Designing a nanobody against BolA

How does a protein grip a surface where oily and charged groups lie side by side? This site on BolA, a DNA-binding transcriptional regulator from Pseudomonadota, mixes hydrophobic side chains with lysine and glutamate along a helical face, beside a strand whose backbone can make hydrogen bonds. A binder must cover the greasy parts without burying polar groups that have no partner. Every structure and binding verdict here comes from computation, with nothing measured.

The target: MSLQQQIENKINGAFDVTFMQMENESHMHSGPAQESHFKLTLVSPAFEGMNKVKRHQAVYKALAEEMPLFHALALHTYSPSEWEEKPTVAASPLCQGGSKA

The starting nanobody: QVQLVESGGGLVQAGGSLRLSCAASGATFGLIMMTWFRQAPGKEREFVAAVVWGDGSTTYLPSVKGRFTISRDNAKNTVYLQMSSLKPEDTAVYYCGGFEGIDPDGTEIRFYWGQGTQVTVSS

Predicted structure:
Amino acid sequence: MSLQQQIENKINGAFDVTFMQMENESHMHSGPAQESHFKLTLVSPAFEGMNKVKRHQAVYKALAEEMPLFHALALHTYSPSEWEEKPTVAASPLCQGGSKA
Amino acid sequence: QVQLVESGGGLVQAGGSLRLSCAASGATFGLIMMTWFRQAPGKEREFVAAVVWGDGSTTYLPSVKGRFTISRDNAKNTVYLQMSSLKPEDTAVYYCGGFEGIDPDGTEIRFYWGQGTQVTVSS
Repeated sequence: MSLQQQIENKINGAFDVTFMQMENESHMHSGPAQESHFKLTLVSPAFEGMNKVKRHQAVYKALAEEMPLFHALALHTYSPSEWEEKPTVAASPLCQGGSKA
Repeated sequence: QVQLVESGGGLVQAGGSLRLSCAASGATFGLIMMTWFRQAPGKEREFVAAVVWGDGSTTYLPSVKGRFTISRDNAKNTVYLQMSSLKPEDTAVYYCGGFEGIDPDGTEIRFYWGQGTQVTVSS
């Protein structure tokens, strides 16, 4: 089972997921290793009324076992209300050249 | 840059106890979570325990729950692993892990490992 699949399974087990997208951004870094840098977009009703710090702590707690298996994680968390106000996810990899000198 | 220094490992008989410590320094925004992992020879690194720095909540590997306790001292940026009722299968190098946010909200994190401390449980 891939690390991405393990993370997805843990998130689905911990949250009521309205939308989830994982992006592997490891190729955008000059460091070693596949599956070292990820971007997670997560939409859940559990985030309604919850500030960003609490949302992120909840995600990290759910992924405590998997966190050391990758180097970095970027979180984009939304409530369904927030998500409805953003009809298009701005998850563009416009910085693909950022890891090159 | 976060540095992690483990201590407290050693040789102990089955049924015995040890207390591991891990001191963290150099965090700019502070720690989000600290963990213990272990690795036995020829095996993959295995999660043991974690404590969330903000609310102090904990998570444990099921096989150690009830025998191991993770705790923290926020003033010293130190985490402890109290190990009791040790078994030969607990023999491993124990690694402390630290998660530092690079921003105040914890939107992006970096993970750091300590050097490891050997725990050997003789039968």

Numbering runs sequentially along each chain, without an antibody numbering scheme. The binder's CDR1 and CDR2 loops and part of its framework face the target's helices, while CDR3 also reaches the strand at target Leu75. Each variant is compared with the working design, the best so far.

Does I109F, in CDR3, gain or lose predicted affinity for the target?

Result: It gains. Binder Ile109 lies against target Tyr60 and Met67, and phenylalanine keeps both while reaching Phe70 and Leu73. The broad ring probably fills this hydrophobic patch more completely. Elsewhere, binder Thr107 gains a backbone hydrogen bond to target Tyr60, and binder Ser57 trades its hydrogen bond to target Lys61 for packing. I109F enters the working design.

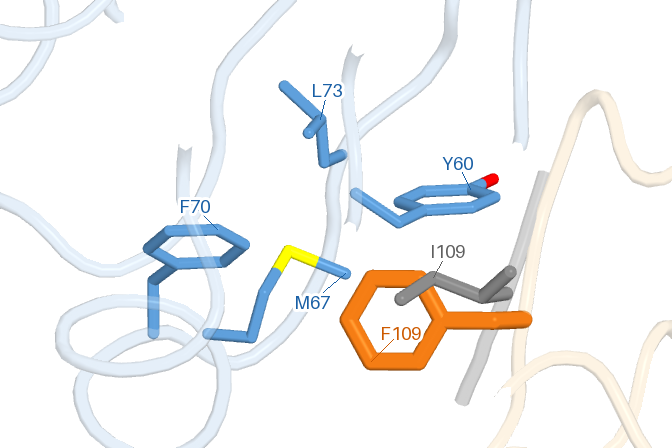
I109F beside target Tyr60, Met67, Phe70 and Leu73, with the old side chain gray, the new one orange and target residues blue. Throughout, dashed lines are the polar contacts of just the one model drawn; some don't hold up in repeat predictions, and the text doesn't count them.

What is the predicted consequence of F109M at the same position?

Result: Reduced binding. Methionine still meets target Tyr60 and makes a backbone-to-backbone hydrogen bond with Leu73, but gives up the packing against Met67, Phe70 and Leu73. A flexible hydrophobic chain seems a poor replacement for a flat ring. Phe109 stays.

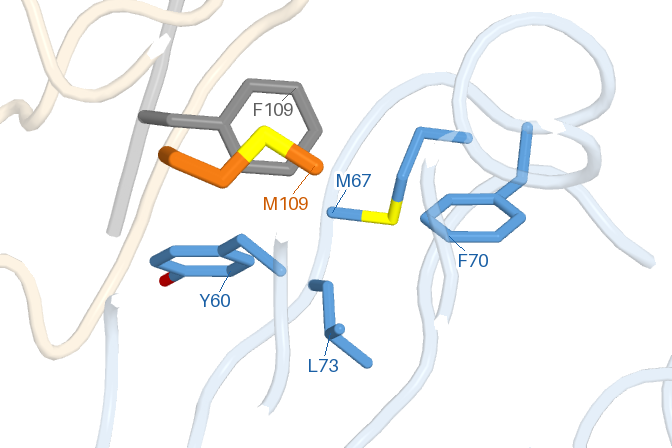
F109M with target Tyr60, Met67, Phe70 and Leu73.

Is G54S, in CDR2, bad news for binding?

Result: No, the prediction is neutral. Binder Gly54 only grazes target Gln57, whereas serine hydrogen-bonds to it; meanwhile binder Glu108 loses contact with target Ala74. An exposed hydrogen bond may earn little because it replaces bonds to water. The variant is set aside.

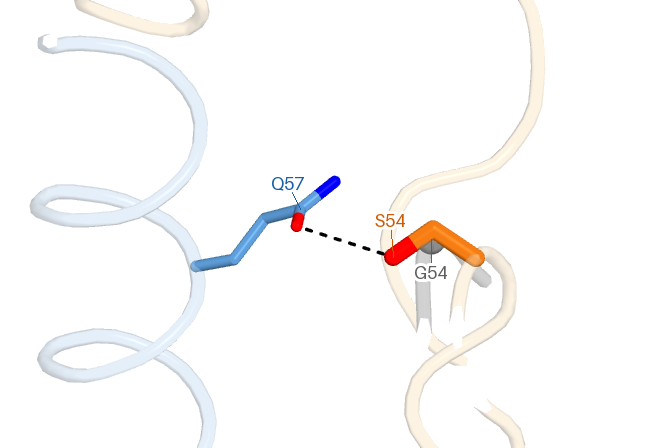
G54S with target Gln57.

If the working design acquires G54K instead, which way does binding move?

Result: Probably nowhere, according to the model. Like glycine, lysine merely brushes target Gln57, so its charge may simply remain in solvent. Binder Phe109 picks up target His71, while binder Thr107 and Glu108 lose their hold on target Leu75 and Ala74. Gly54 remains.

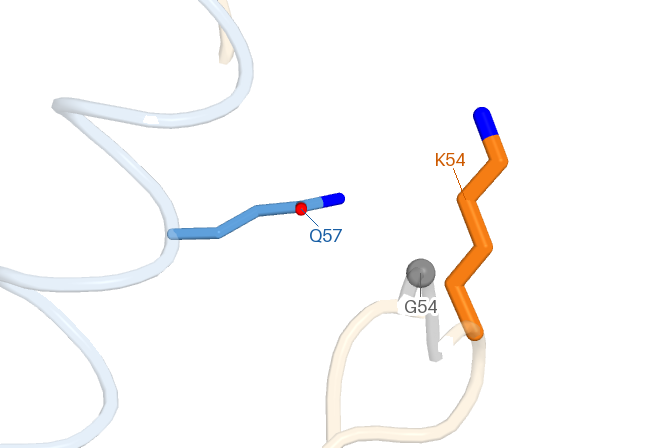
G54K with target Gln57.

Does I32V, in CDR1, raise or lower predicted affinity?

Result: Neither. Valine is a carbon shorter than isoleucine but still rests against target Tyr60. Other shifts may cancel: binder Asp105 gains a salt bridge with target Lys52, binder Phe99 exchanges target Pro68 for Tyr60, and binder Thr107 loses its backbone hydrogen bonds. Ile32 stays.

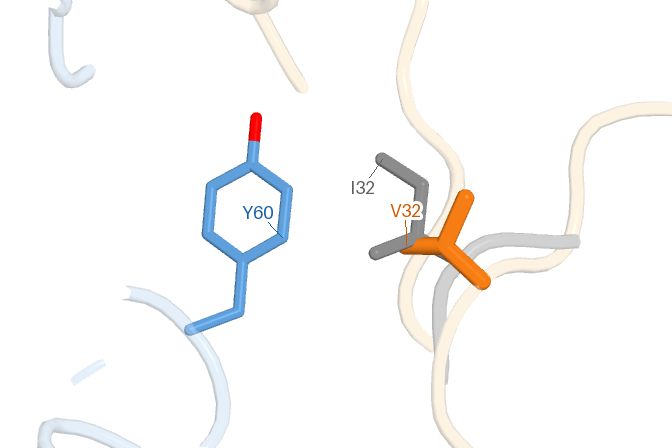
I32V with target Tyr60.

How would you summarise the effect of D105E, in CDR3?

Result: Predicted binding is unaltered. Either acid at binder position 105 lies against target Lys52 and hydrogen-bonds through the backbone to His56. The charge is conserved and the extra length appears to be accommodated. Asp105 is retained.

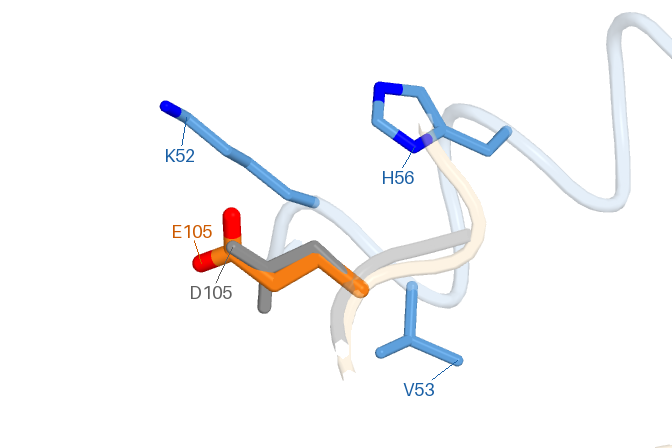
D105E with target Lys52, Val53 and His56.

Does I32F/S57V/D105N, with a substitution in each CDR, spell trouble?

Result: Yes, predicted binding suffers. Binder Phe32 and Val57 keep their predecessors' contacts with target Tyr60 and Lys61, respectively. Binder Asn105, however, only skims target Lys52, Val53 and His56, losing the aspartate's packing and hydrogen bond. Removing a negative charge beside lysine is a plausible cause, but this variant cannot separate the substitutions. None is kept.

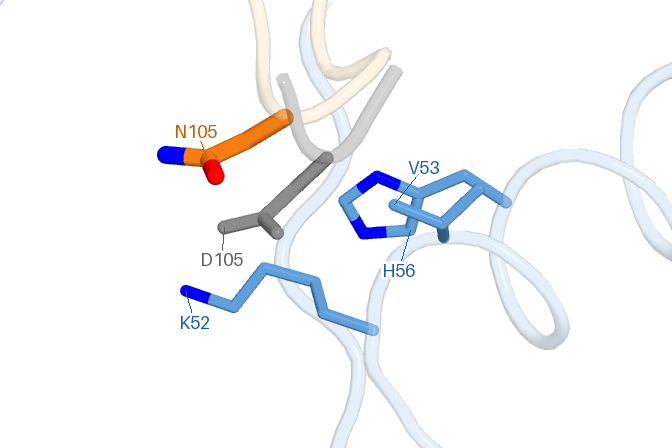
D105N with target Lys52, Val53 and His56.

Suppose the working design takes on V52I/G54S/F99L, across CDR2 and CDR3. Where does binding go?

Result: Upward, in the prediction. Binder Ile52 keeps valine's contact with target Lys61 but loses Gln57, to which binder Ser54 now hydrogen-bonds. Binder Phe99 lay against target Met67 and Pro68; leucine meets Tyr60 and Met67, and binder Phe111 adds Met67. The hydrophobic side chains may fit together better, even though binder Thr107 loses its backbone bonds and Glu108 leaves target Ala74. G54S alone was neutral, and the other two are not isolated. All three carry forward.

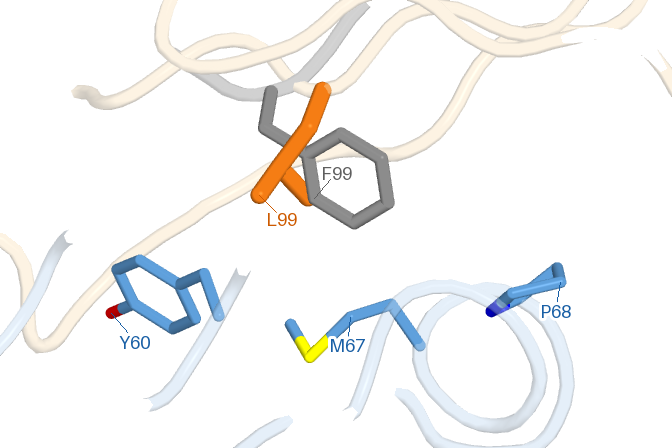
F99L with target Tyr60, Met67 and Pro68.

Does F109Y, in CDR3, strengthen or weaken the modelled binding?

Result: Neither. Tyrosine preserves the ring's contacts with target Met67, Ala72 and Leu73 and adds a hydrogen bond to the Met67 backbone, but loses Tyr60 and Phe70. The new bond may compensate for the lost packing. Phe109 stays.

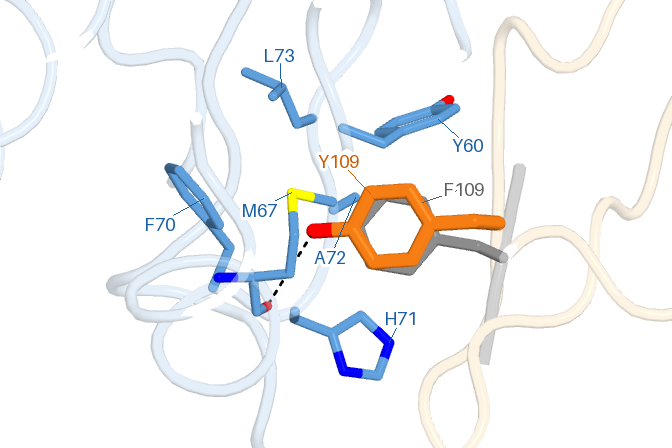
F109Y with target Tyr60, Met67, Phe70, His71, Ala72 and Leu73.

What follows from A50Y/S54L/D105E, in CDR2 and CDR3?

Result: Greatly reduced predicted binding, with a shifted pose. Binder Ala50 hardly reaches target Ala64, whereas tyrosine presses against Lys61 and Ala64. Binder Leu54 loses serine's bond to target Gln57, Glu105 only grazes target Lys52, and binder Met33, Phe37 and Thr59 lose helix contacts. D105E alone was tolerated earlier, so crowding by the bulky tyrosine is a reasonable but untested suspicion. The variant is dropped.

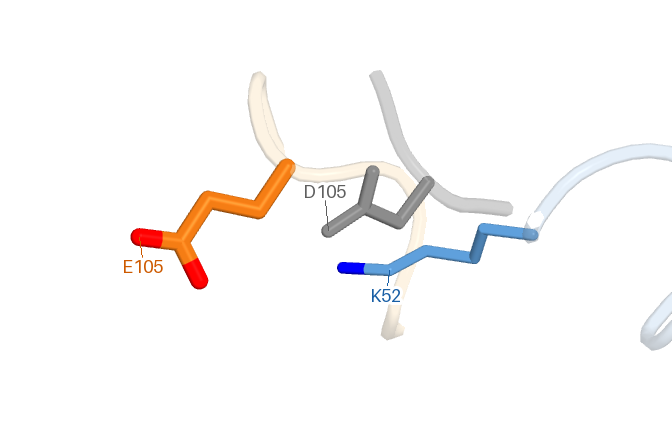
D105E with target Lys52, the old binder laid onto the new pose.

Is F111L, late in CDR3, bad news?

Result: Yes, predicted binding falls sharply. Binder Phe111 spans target Met67 and Pro68, while leucine keeps only Met67. The pose shifts, separating binder Met33 from target Ala64 and binder Phe109 from Met67. Aromatic rings stack well against proline, and this one may steady the whole interface. Phe111 stays.

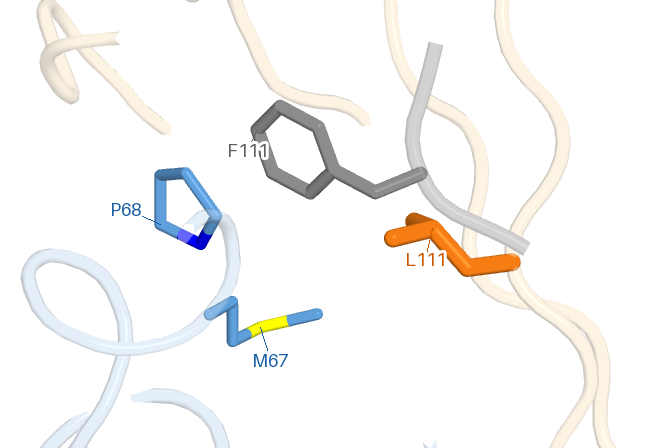
F111L with target Met67 and Pro68.

If CDR2 acquires S54N/S57I/T59I, which direction does binding take?

Result: Steeply downward, the model suggests. Binder Asn54 loses the hydrogen bond to target Gln57. Binder Ile57 still meets target Lys61, but Ile59 lacks threonine's packing there. Farther away, binder Asp105 releases target Lys52 and His56, and binder Phe109 leaves Met67, although residues 106 to 108 gain contacts. Replacing small hydroxyl-bearing residues with larger hydrophobic ones beside a lysine may disturb the fit, but no single substitution can be blamed. None is adopted.

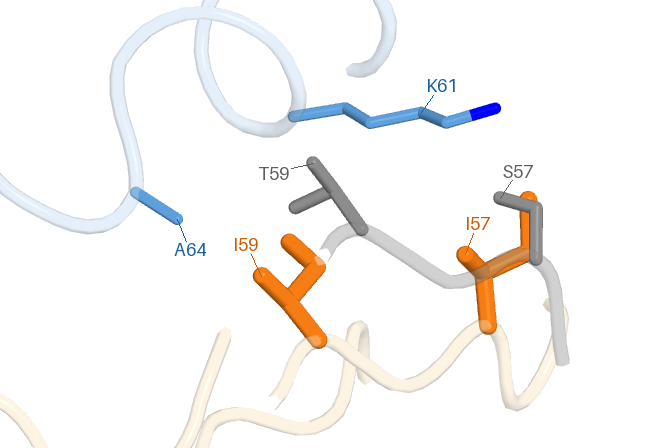
T59I and S57I with target Lys61 and Ala64.

Does G30S, in CDR1, gain or lose predicted affinity?

Result: Neither. Binder position 30 has no lasting target contact as glycine or serine, so the hydroxyl has no evident partner. Binder Asp105 loses its packing against target Lys52 without apparent cost. Gly30 remains.

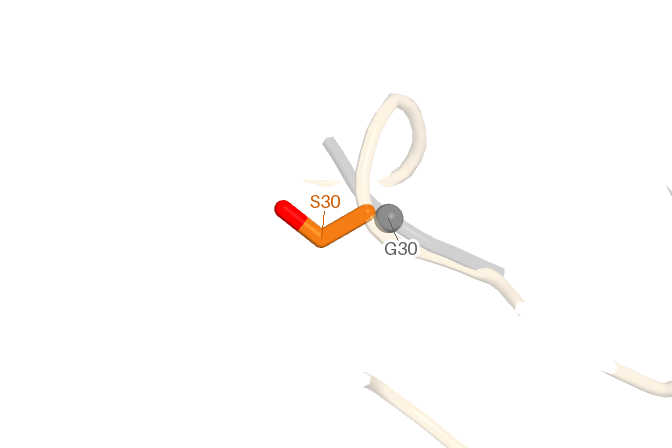
G30S, with no target residue close enough to draw.

What does S54E, in CDR2, mean for binding?

Result: No predicted change. Glutamate hydrogen-bonds to target Gln57 just as serine does. With glycine, serine and lysine also comparable earlier, binder position 54 appears indifferent to charge. Ser54 stays.

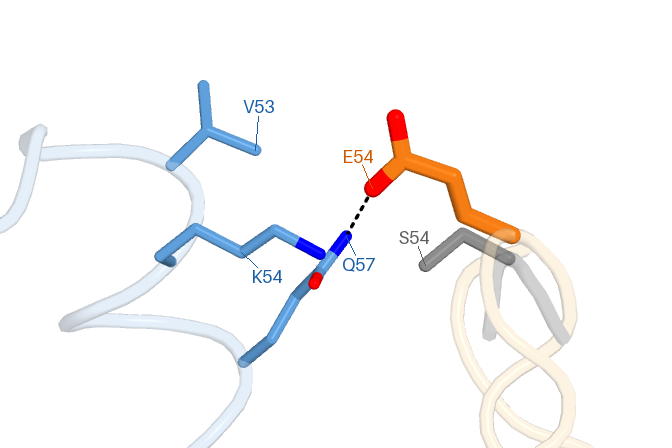
S54E with target Val53, Lys54 and Gln57.

Is T107S, in CDR3, a setback?

Result: No, predicted binding rises. In the working design, binder Thr107 only brushes target His56, Tyr60, Leu73 and Leu75. Serine restores the backbone-to-backbone hydrogen bond with Leu75, while binder Glu108 regains target Ala74 and binder Ile52 regains target Gln57. Threonine made this bond in some earlier variants, so losing its methyl group perhaps just lets the loop settle more easily against the strand. T107S joins the working design.

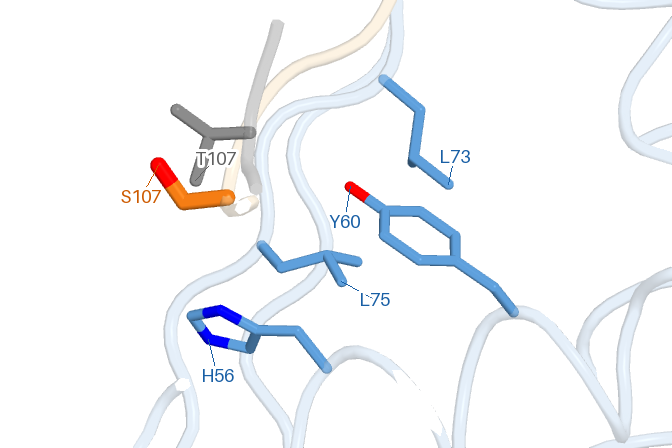
T107S with target His56, Tyr60, Leu73 and Leu75.

Now give the neighbouring CDR3 position E108V. Which way does binding move?

Result: Downward, as modelled. Binder Glu108 rests against target Ala74, whereas valine loses that contact and only skims Tyr60 and Leu73. The short, branched side chain may lack the reach of glutamate, and its greater hydrophobicity finds little use. Glu108 stays.

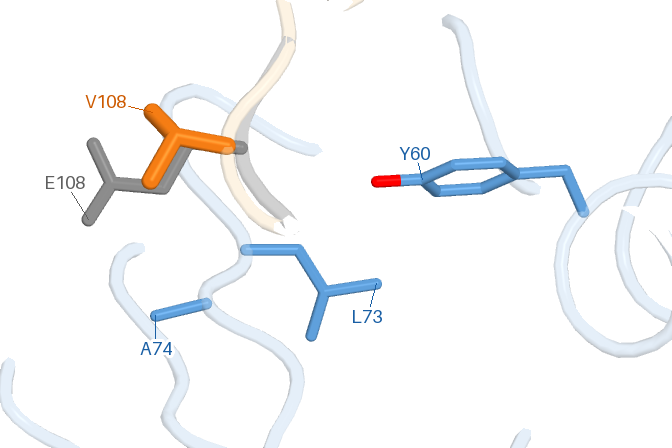
E108V with target Tyr60, Leu73 and Ala74.

Does I32V, in CDR1, gain or lose predicted affinity on the present working design?

Result: It loses. Valine again keeps the contact with target Tyr60, but binder Thr58 loses a backbone hydrogen bond to target Lys61, and binder Asp105 and Glu108 slip from target Lys52 and Ala74. The local contact does not explain the drop. A substitution that was neutral earlier can evidently matter once other residues change. Ile32 stays.

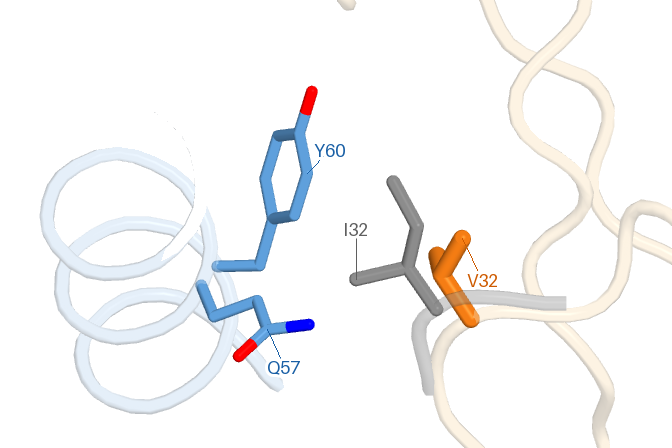
I32V with target Gln57 and Tyr60.

What is the consequence of F109D, in CDR3?

Result: Greatly reduced predicted binding, with no reliable placement of the binder, so new contacts cannot be described. The substitution removes the ring that covers target Tyr60, Met67, Phe70 and Leu73. Burying a carboxylate there would probably cost its surrounding water and return little. Phe109 stays.

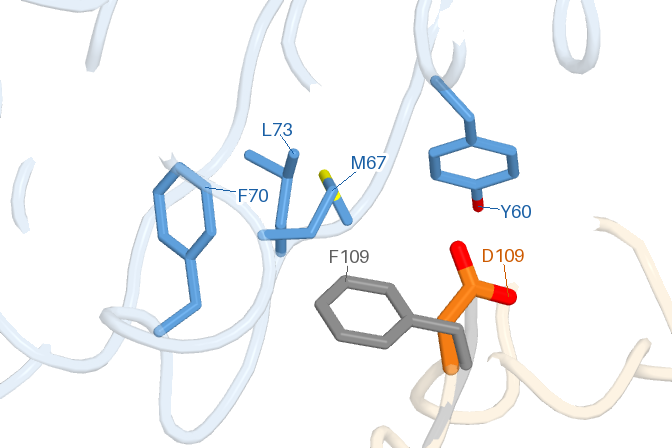
F109D laid onto the earlier design's pose, with target Tyr60, Met67, Phe70 and Leu73.

Is E100R, in CDR3, bad news for binding?

Result: No, it is predicted to be neutral. Neither glutamate nor arginine at binder position 100 keeps steady contact with the target, which probably explains why reversing the charge matters so little. Glu100 remains.

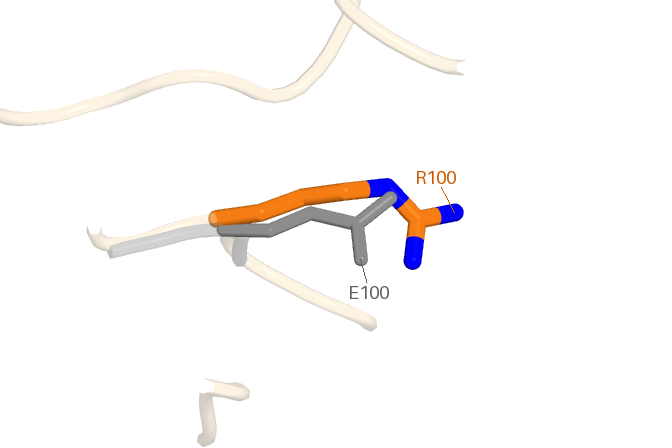
E100R, with no target residue close enough to draw.

The best design overall carries V52I/G54S/F99L/T107S/I109F. It is predicted to bind far better than the starting nanobody, and its interface is modelled with confidence.

The final sequence: QVQLVESGGGLVQAGGSLRLSCAASGATFGLIMMTWFRQAPGKEREFVAAVIWSDGSTTYLPSVKGRFTISRDNAKNTVYLQMSSLKPEDTAVYYCGGLEGIDPDGSEFRFYWGQGTQVTVSS

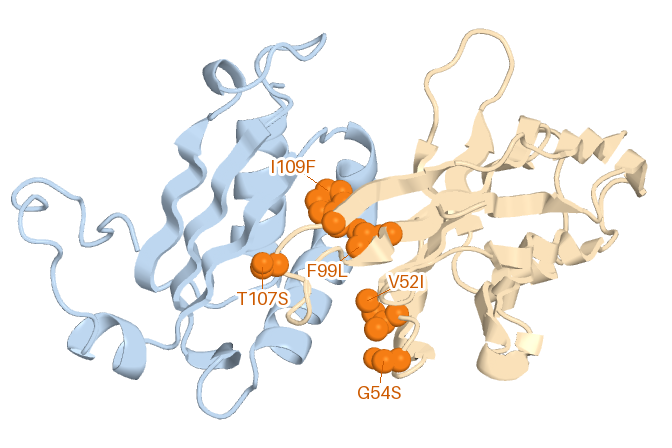
The whole final complex, with the target pale blue, the binder pale orange and side chains that differ from the start as orange spheres.

So what does BolA want from a binder? The predictions favor hydrophobic cover for its patch of Tyr60, Met67, Pro68, Phe70 and Leu73. That means an aromatic ring at binder 109, phenylalanine or tyrosine, and phenylalanine at binder 111, with Ile32 and Leu99 alongside. Binder Met33, Phe37, Phe47 and Trp113 complete the helix contacts, though none was varied.

Around that core, the predictions favor a small serine at binder 107 for backbone pairing with target Leu75, and glutamate over valine at binder 108 beside target Ala74. More tentatively, they favor an acid at binder 105 near target Lys52, and keeping binder Ala50, Ser57 and Thr59 small, with Ile52 against target Gln57 and Lys61. Binder positions 30, 54 and 100 tolerate the single substitutions tried. The changes they disfavor most are putting an acid at binder 109, removing the ring at 111, and enlarging several CDR2 side chains at once.